Scientist: The target is a YCII-related domain-containing protein, possibly just one domain of it: MREYIYILKLIPRLHEEKNWTEKDEGLVRDHFVRLKEYCDEGKVITAGKTDREDDKGFGIVVFKEENDEKAEEFMKEDPAVKHGIMTAEVFSYKTALRSEK

The starting binder is a nanobody: QVQLVESGGGLVQPGGSLRLSCAASGFDLSKAITTWVRQAPGKGPEWIADIYKNGAIIRDDSTKGRFTISRDNAKNTLYLQMTSLKPEDTALYYCTAINLKKLNWFFAEFYRGPGTQVTVSS

Structure prediction before any mutation:
């Protein structure tokens, strides 16, 4: 198992809450639930986002996968990516340091 | 303490009907996307239907016309009315509730009940 990171950005339409539809909310719900389940299982190591809501904002998902092809599939299966409310790019990743406390 | 507690499951013959309830305490269902999900043995979870904060309903096509989701905000309870039940409907049925923090889209209040078993068999 190798480590990977995918970087997420919310599409500009959704940078303002007033523009969200029920479909958008459902996709974000699916995205969250999927990541939480994989994090509970240990496949997702960490996930989070920058504390900003503009075009410089992004989220990260650090995860384990067998190879580059499977890692890209894992990213593309994120419901928010699959249905086009977030854009994403995946990279091979190596954790260099991790705090114990 | 937040709890979601499902009830109304059981053994029913093919063609029968059941009404499932999901009673919430410690959390206001009207502030959430509320959902019925089922999971059959050896299968992954299958989303059935959602009710959104504004009352809008989105449901899965495979059970369309046989299953009806509803929510009573005054009783803080989500319902699933099931009719024309088939053996393939045999599953653990549970409810979920999620209050998304929208622009903080990695953060949510998410709750899942333990479920109620529905078994459709002769």

Where does it sit?

Colleague: Its CDR1 and CDR2 loops face a target helix carrying E22, E25 and R29, while CDR3 also reaches strands around target L10 and K49. Numbering runs sequentially along each chain, with no antibody scheme. All structures and binding outcomes here are computed, not measured.

Scientist: If the first round's change, L100->Y in CDR3, were adopted, would it be worth keeping?

Colleague: Not especially; predicted binding barely changes. Leucine touches target E25, V28 and R29. Tyrosine trades R29 for W20 and hydrogen-bonds to the E25 backbone, with no clear net benefit. The starting design remains the reference, the best so far, on which each change is made.

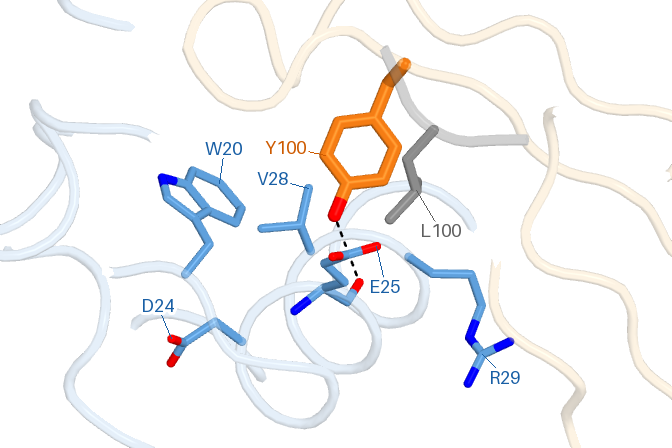
L100->Y near target W20, E25, V28 and R29, with the old side chain gray, the new one orange and target residues blue. Throughout, dashed lines are the polar contacts of just the one model drawn; some don't hold up in repeat predictions, and the text doesn't count them.

Scientist: Is binding preserved, improved or reduced following D50->T in CDR2?

Colleague: Greatly reduced, by prediction. Aspartate forms a salt bridge with target R29, and with threonine the binder cannot be placed reliably. That suggests the charge pair helps anchor the complex.

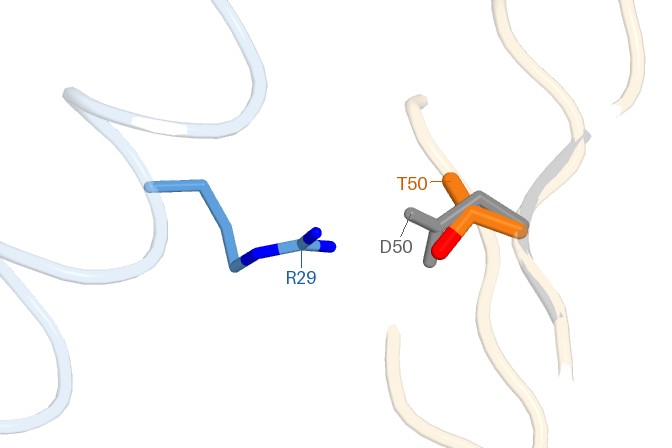
D50->T, overlaid on the reference pose, beside target R29.

Scientist: Would Y52->F, also in CDR2, help or hurt the interaction?

Colleague: It is predicted to help, and joins the reference. Tyrosine lies against target E22 and G26 and hydrogen-bonds to the E22 backbone. Phenylalanine gives up that bond and rests on E22 and E25, while binder I58 gains target E22 and binder L103 gains target W20. The adjusted packing may outweigh the lost bond.

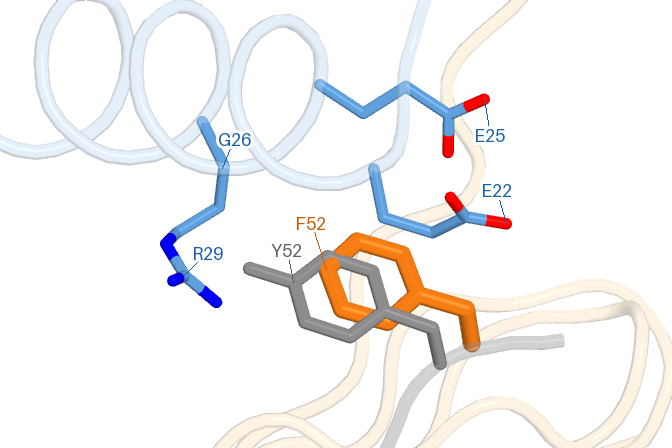
Y52->F beside target E22, E25, G26 and R29.

Scientist: Would F110->Y in CDR3 be worth adopting?

Colleague: Not particularly; modelled binding is about the same, so phenylalanine stays. Both rings cover target F32 and V33. Tyrosine loses the contact with target K36, and its hydroxyl finds no hydrogen-bond partner across the interface.

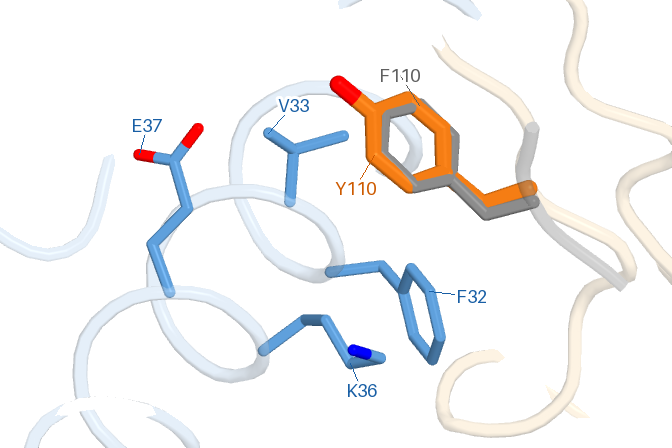
F110->Y beside target F32, V33, K36 and E37.

Scientist: Does L100->F preserve, improve or reduce binding?

Colleague: It improves predicted binding and is carried forward. In the current reference, leucine reaches only target V28, whereas phenylalanine spans E25, V28 and R29. Binder K101 also gains a salt bridge to target E53, and binder N104 a hydrogen bond to target D51, though some nearby packing is lost. The ring may seat CDR3 better. Tyrosine brought no such gain, but it was tried before Y52->F, so its hydroxyl is not the only difference.

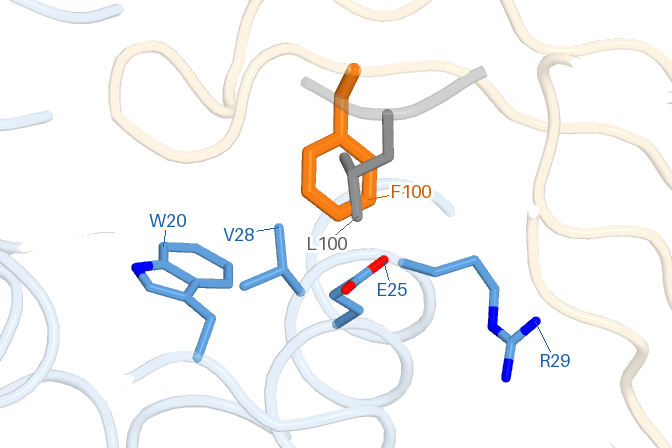
L100->F beside target W20, E25, V28 and R29.

Scientist: Would F52->K help or hurt?

Colleague: It is expected to hurt badly. The ring rests on target E22 and E25, and lysine leaves no dependable bound arrangement. A positive charge might seem suited to those glutamates, but they apparently serve here as a packing surface for a ring.

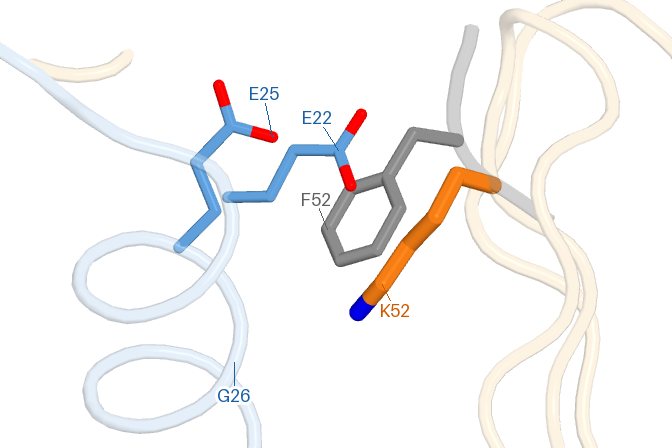
F52->K beside target E22, E25 and G26.

Scientist: If K102->F were made in CDR3, would it merit keeping?

Colleague: No, predicted binding declines. Lysine lies along target E17, W20 and E25, forming a salt bridge with E25. Phenylalanine touches E16, E17 and W20 but cannot pair charges, and the bridge from binder K101 to target E53 also goes. This acidic patch seems to prefer a positive side chain.

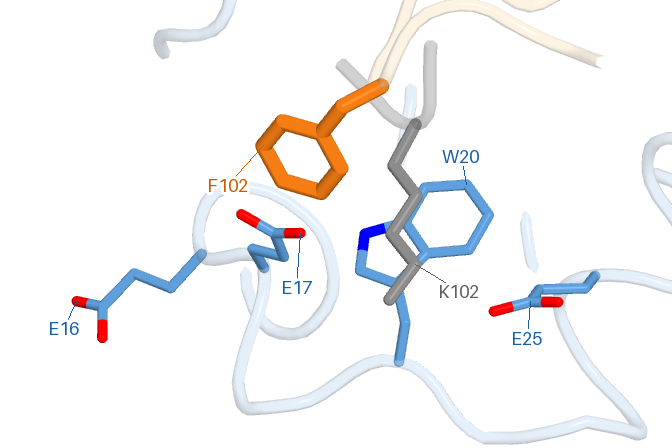
K102->F beside target E16, E17, W20 and E25.

Scientist: Is binding maintained, improved or reduced after L103->A, next along the loop?

Colleague: Reduced, in the prediction. Leucine contacts target H15, E17 and E53, with a backbone hydrogen bond to K49. Alanine retains only E53, and binder K101 and N104 lose their polar links. Leucine's bulk probably helps hold this stretch in place.

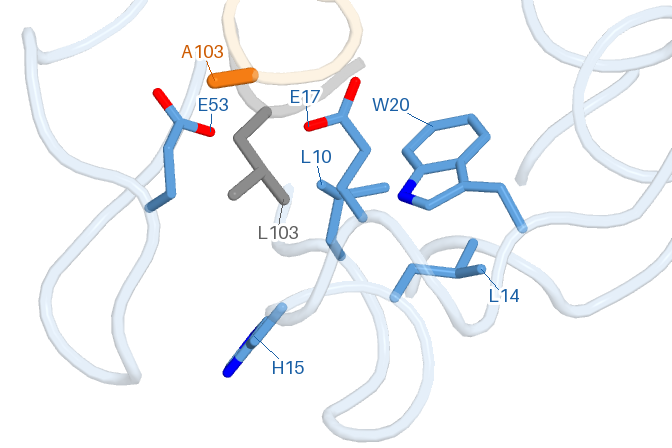
L103->A among target H15, E17, W20 and E53.

Scientist: Would L103->E help or hurt the interaction?

Colleague: Hurt, as modelled. In place of leucine's packing, glutamate puts a negative charge close to target E17, where repulsion is likely. The salt bridge between binder K101 and target E53 is lost again.

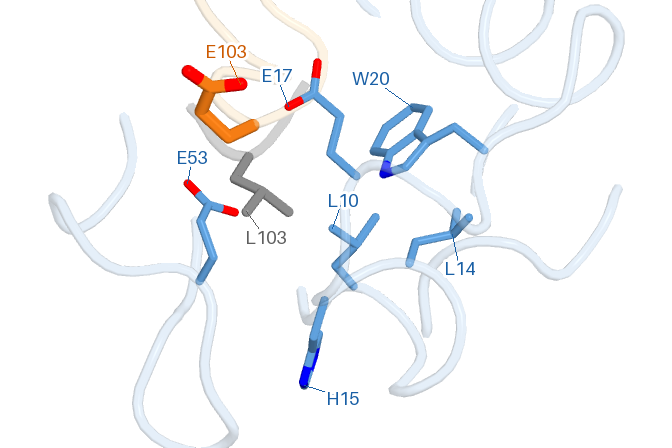
L103->E among target H15, E17, W20 and E53.

Scientist: Would T35->Y in CDR1 be a change to keep?

Colleague: No, predicted binding falls sharply. Threonine hydrogen-bonds to target R29, while tyrosine merely leans against it. CDR3 also loses polar links to target D51 and E53, so the larger side chain may disturb the fit well beyond its own position.

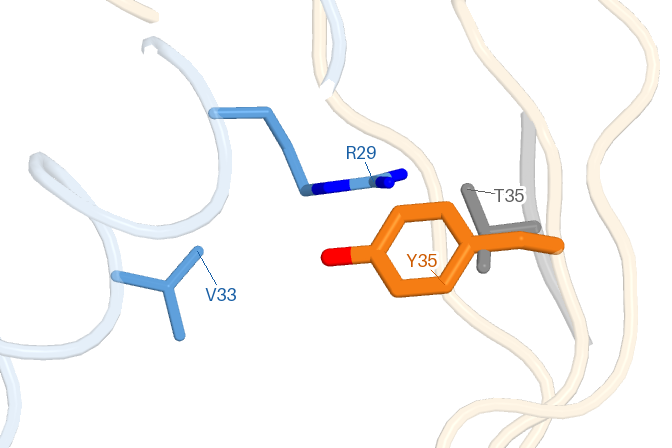
T35->Y beside target R29 and V33.

Scientist: Is binding preserved, improved or reduced following F106->M in CDR3?

Colleague: Greatly improved, by prediction, and this becomes the reference. Phenylalanine touches target H31 and L35 on the helix and A47, G48 and K49 on a strand. Methionine keeps only the strand contacts. Binder F107 gains target K49, while binder F100 loses target R29. A flexible side chain may fit more comfortably, but the contacts alone do not explain so large a gain.

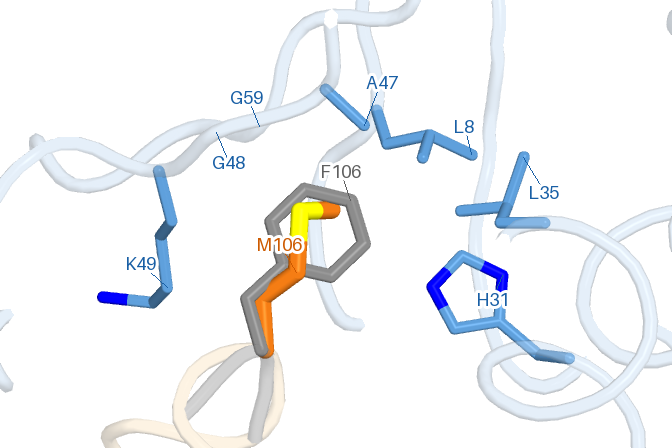
F106->M among target H31, L35, A47, G48 and K49.

Scientist: Would I33->F in CDR1 help or hurt?

Colleague: It is predicted to hurt a great deal. Isoleucine touches target E25, and phenylalanine extends to G26 and R29 too. Although other contacts appear, binder F100 loses target W20 and E25, and binder N104 loses a hydrogen bond to target K49. The ring may push CDR3 out of a better arrangement.

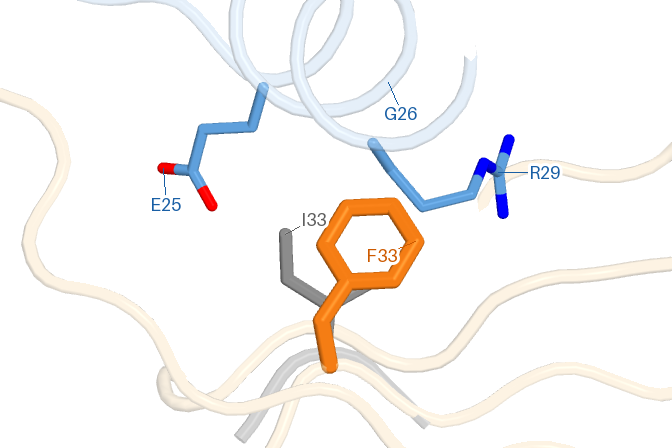
I33->F beside target E25, G26 and R29.

Scientist: If W105->Q were adopted in CDR3, would it be worth retaining?

Colleague: No, computed binding drops steeply. Tryptophan nestles among target L10, V28, K49 and M86, a largely hydrophobic group. Glutamine only grazes K49, D51 and E53, and neighbouring binder contacts shift. It is probably too small and polar to fill that space.

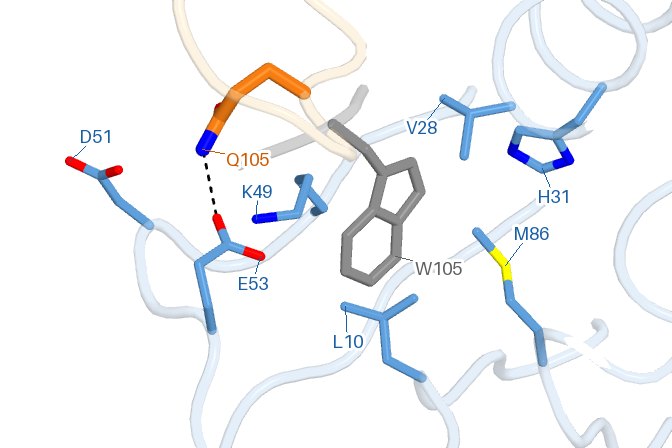
W105->Q among target L10, V28, K49, D51, E53 and M86.

Scientist: Does W105->D leave binding preserved, improved or reduced?

Colleague: Severely reduced, in the prediction. Where tryptophan bridges target L10, V28, K49 and M86, aspartate yields no trustworthy placement of the binder. Any attraction to K49 seems unable to replace a large buried ring, which agrees with the glutamine round.

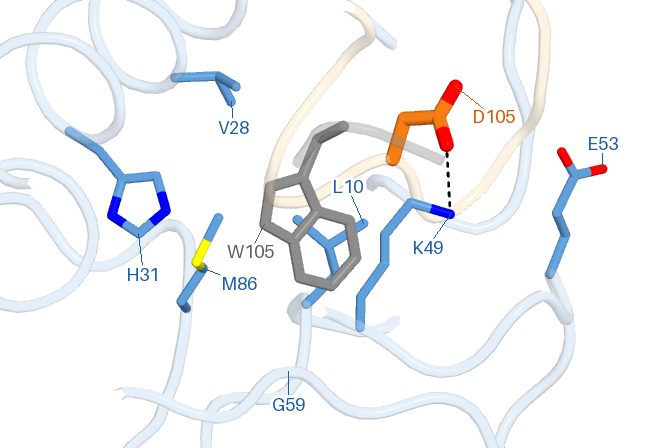
W105->D among target L10, V28, K49 and M86.

Scientist: Would D50->Y help or hurt the interaction?

Colleague: It is expected to hurt. Tyrosine lies against target G26 and R29 and hydrogen-bonds to D30, and nearby binder residues add packing, but the salt bridge to R29 is gone. The new contacts apparently repay only part of that loss. Neither uncharged replacement matches aspartate.

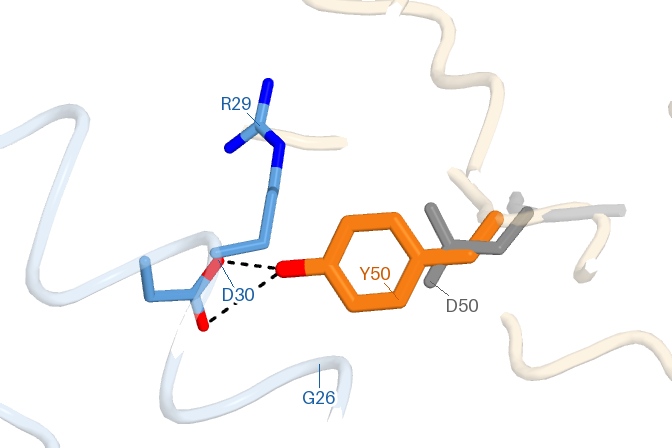
D50->Y beside target G26, R29 and D30.

Scientist: Would I58->V in CDR2 be worth keeping?

Colleague: Not especially; predicted binding hardly moves, and the reference stands. Isoleucine rests on target E22, which the shorter valine just brushes, while binder W105 rearranges some contacts. The packing from position 58 seems to contribute little.

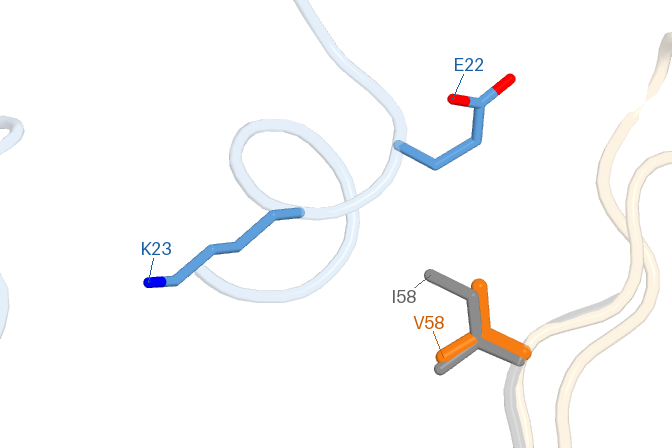
I58->V beside target E22 and K23.

Scientist: Which design comes out best overall?

Colleague: The one carrying Y52->F/L100->F/F106->M, which is predicted to bind far better than the start, with a confidently modelled interface: QVQLVESGGGLVQPGGSLRLSCAASGFDLSKAITTWVRQAPGKGPEWIADIFKNGAIIRDDSTKGRFTISRDNAKNTLYLQMTSLKPEDTALYYCTAINFKKLNWMFAEFYRGPGTQVTVSS

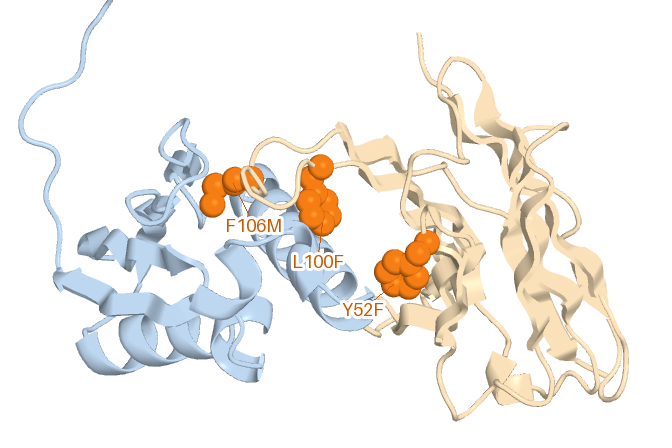
The whole final complex, with the target pale blue, the binder pale orange and the side chains of Y52->F/L100->F/F106->M as orange spheres.

Scientist: What does this target want from a binder?

Colleague: Along the helix, the predictions favor polar partners for target R29: a negative charge at binder 50 and a small hydrogen-bonding side chain at binder 35. Around them, they favor phenylalanine at binder 52 and 100, covering target W20, E22, E25 and V28. Further along CDR3, they favor lysine at 102 beside the target's glutamates, leucine at 103, tryptophan at 105 in the hydrophobic hollow, and flexible methionine at 106 against the strand. Binder 58 and 110 each tolerate the conservative change tried.

The predictions argue against rings at binder 33, 35 and 102, removing the charge at 50, lysine at 52, a tiny or acidic residue at 103, and smaller polar residues at 105. Extra contacts are a poor guide here, since added bulk can come at the cost of a charge pair, a hydrogen bond or a neighbour's packing.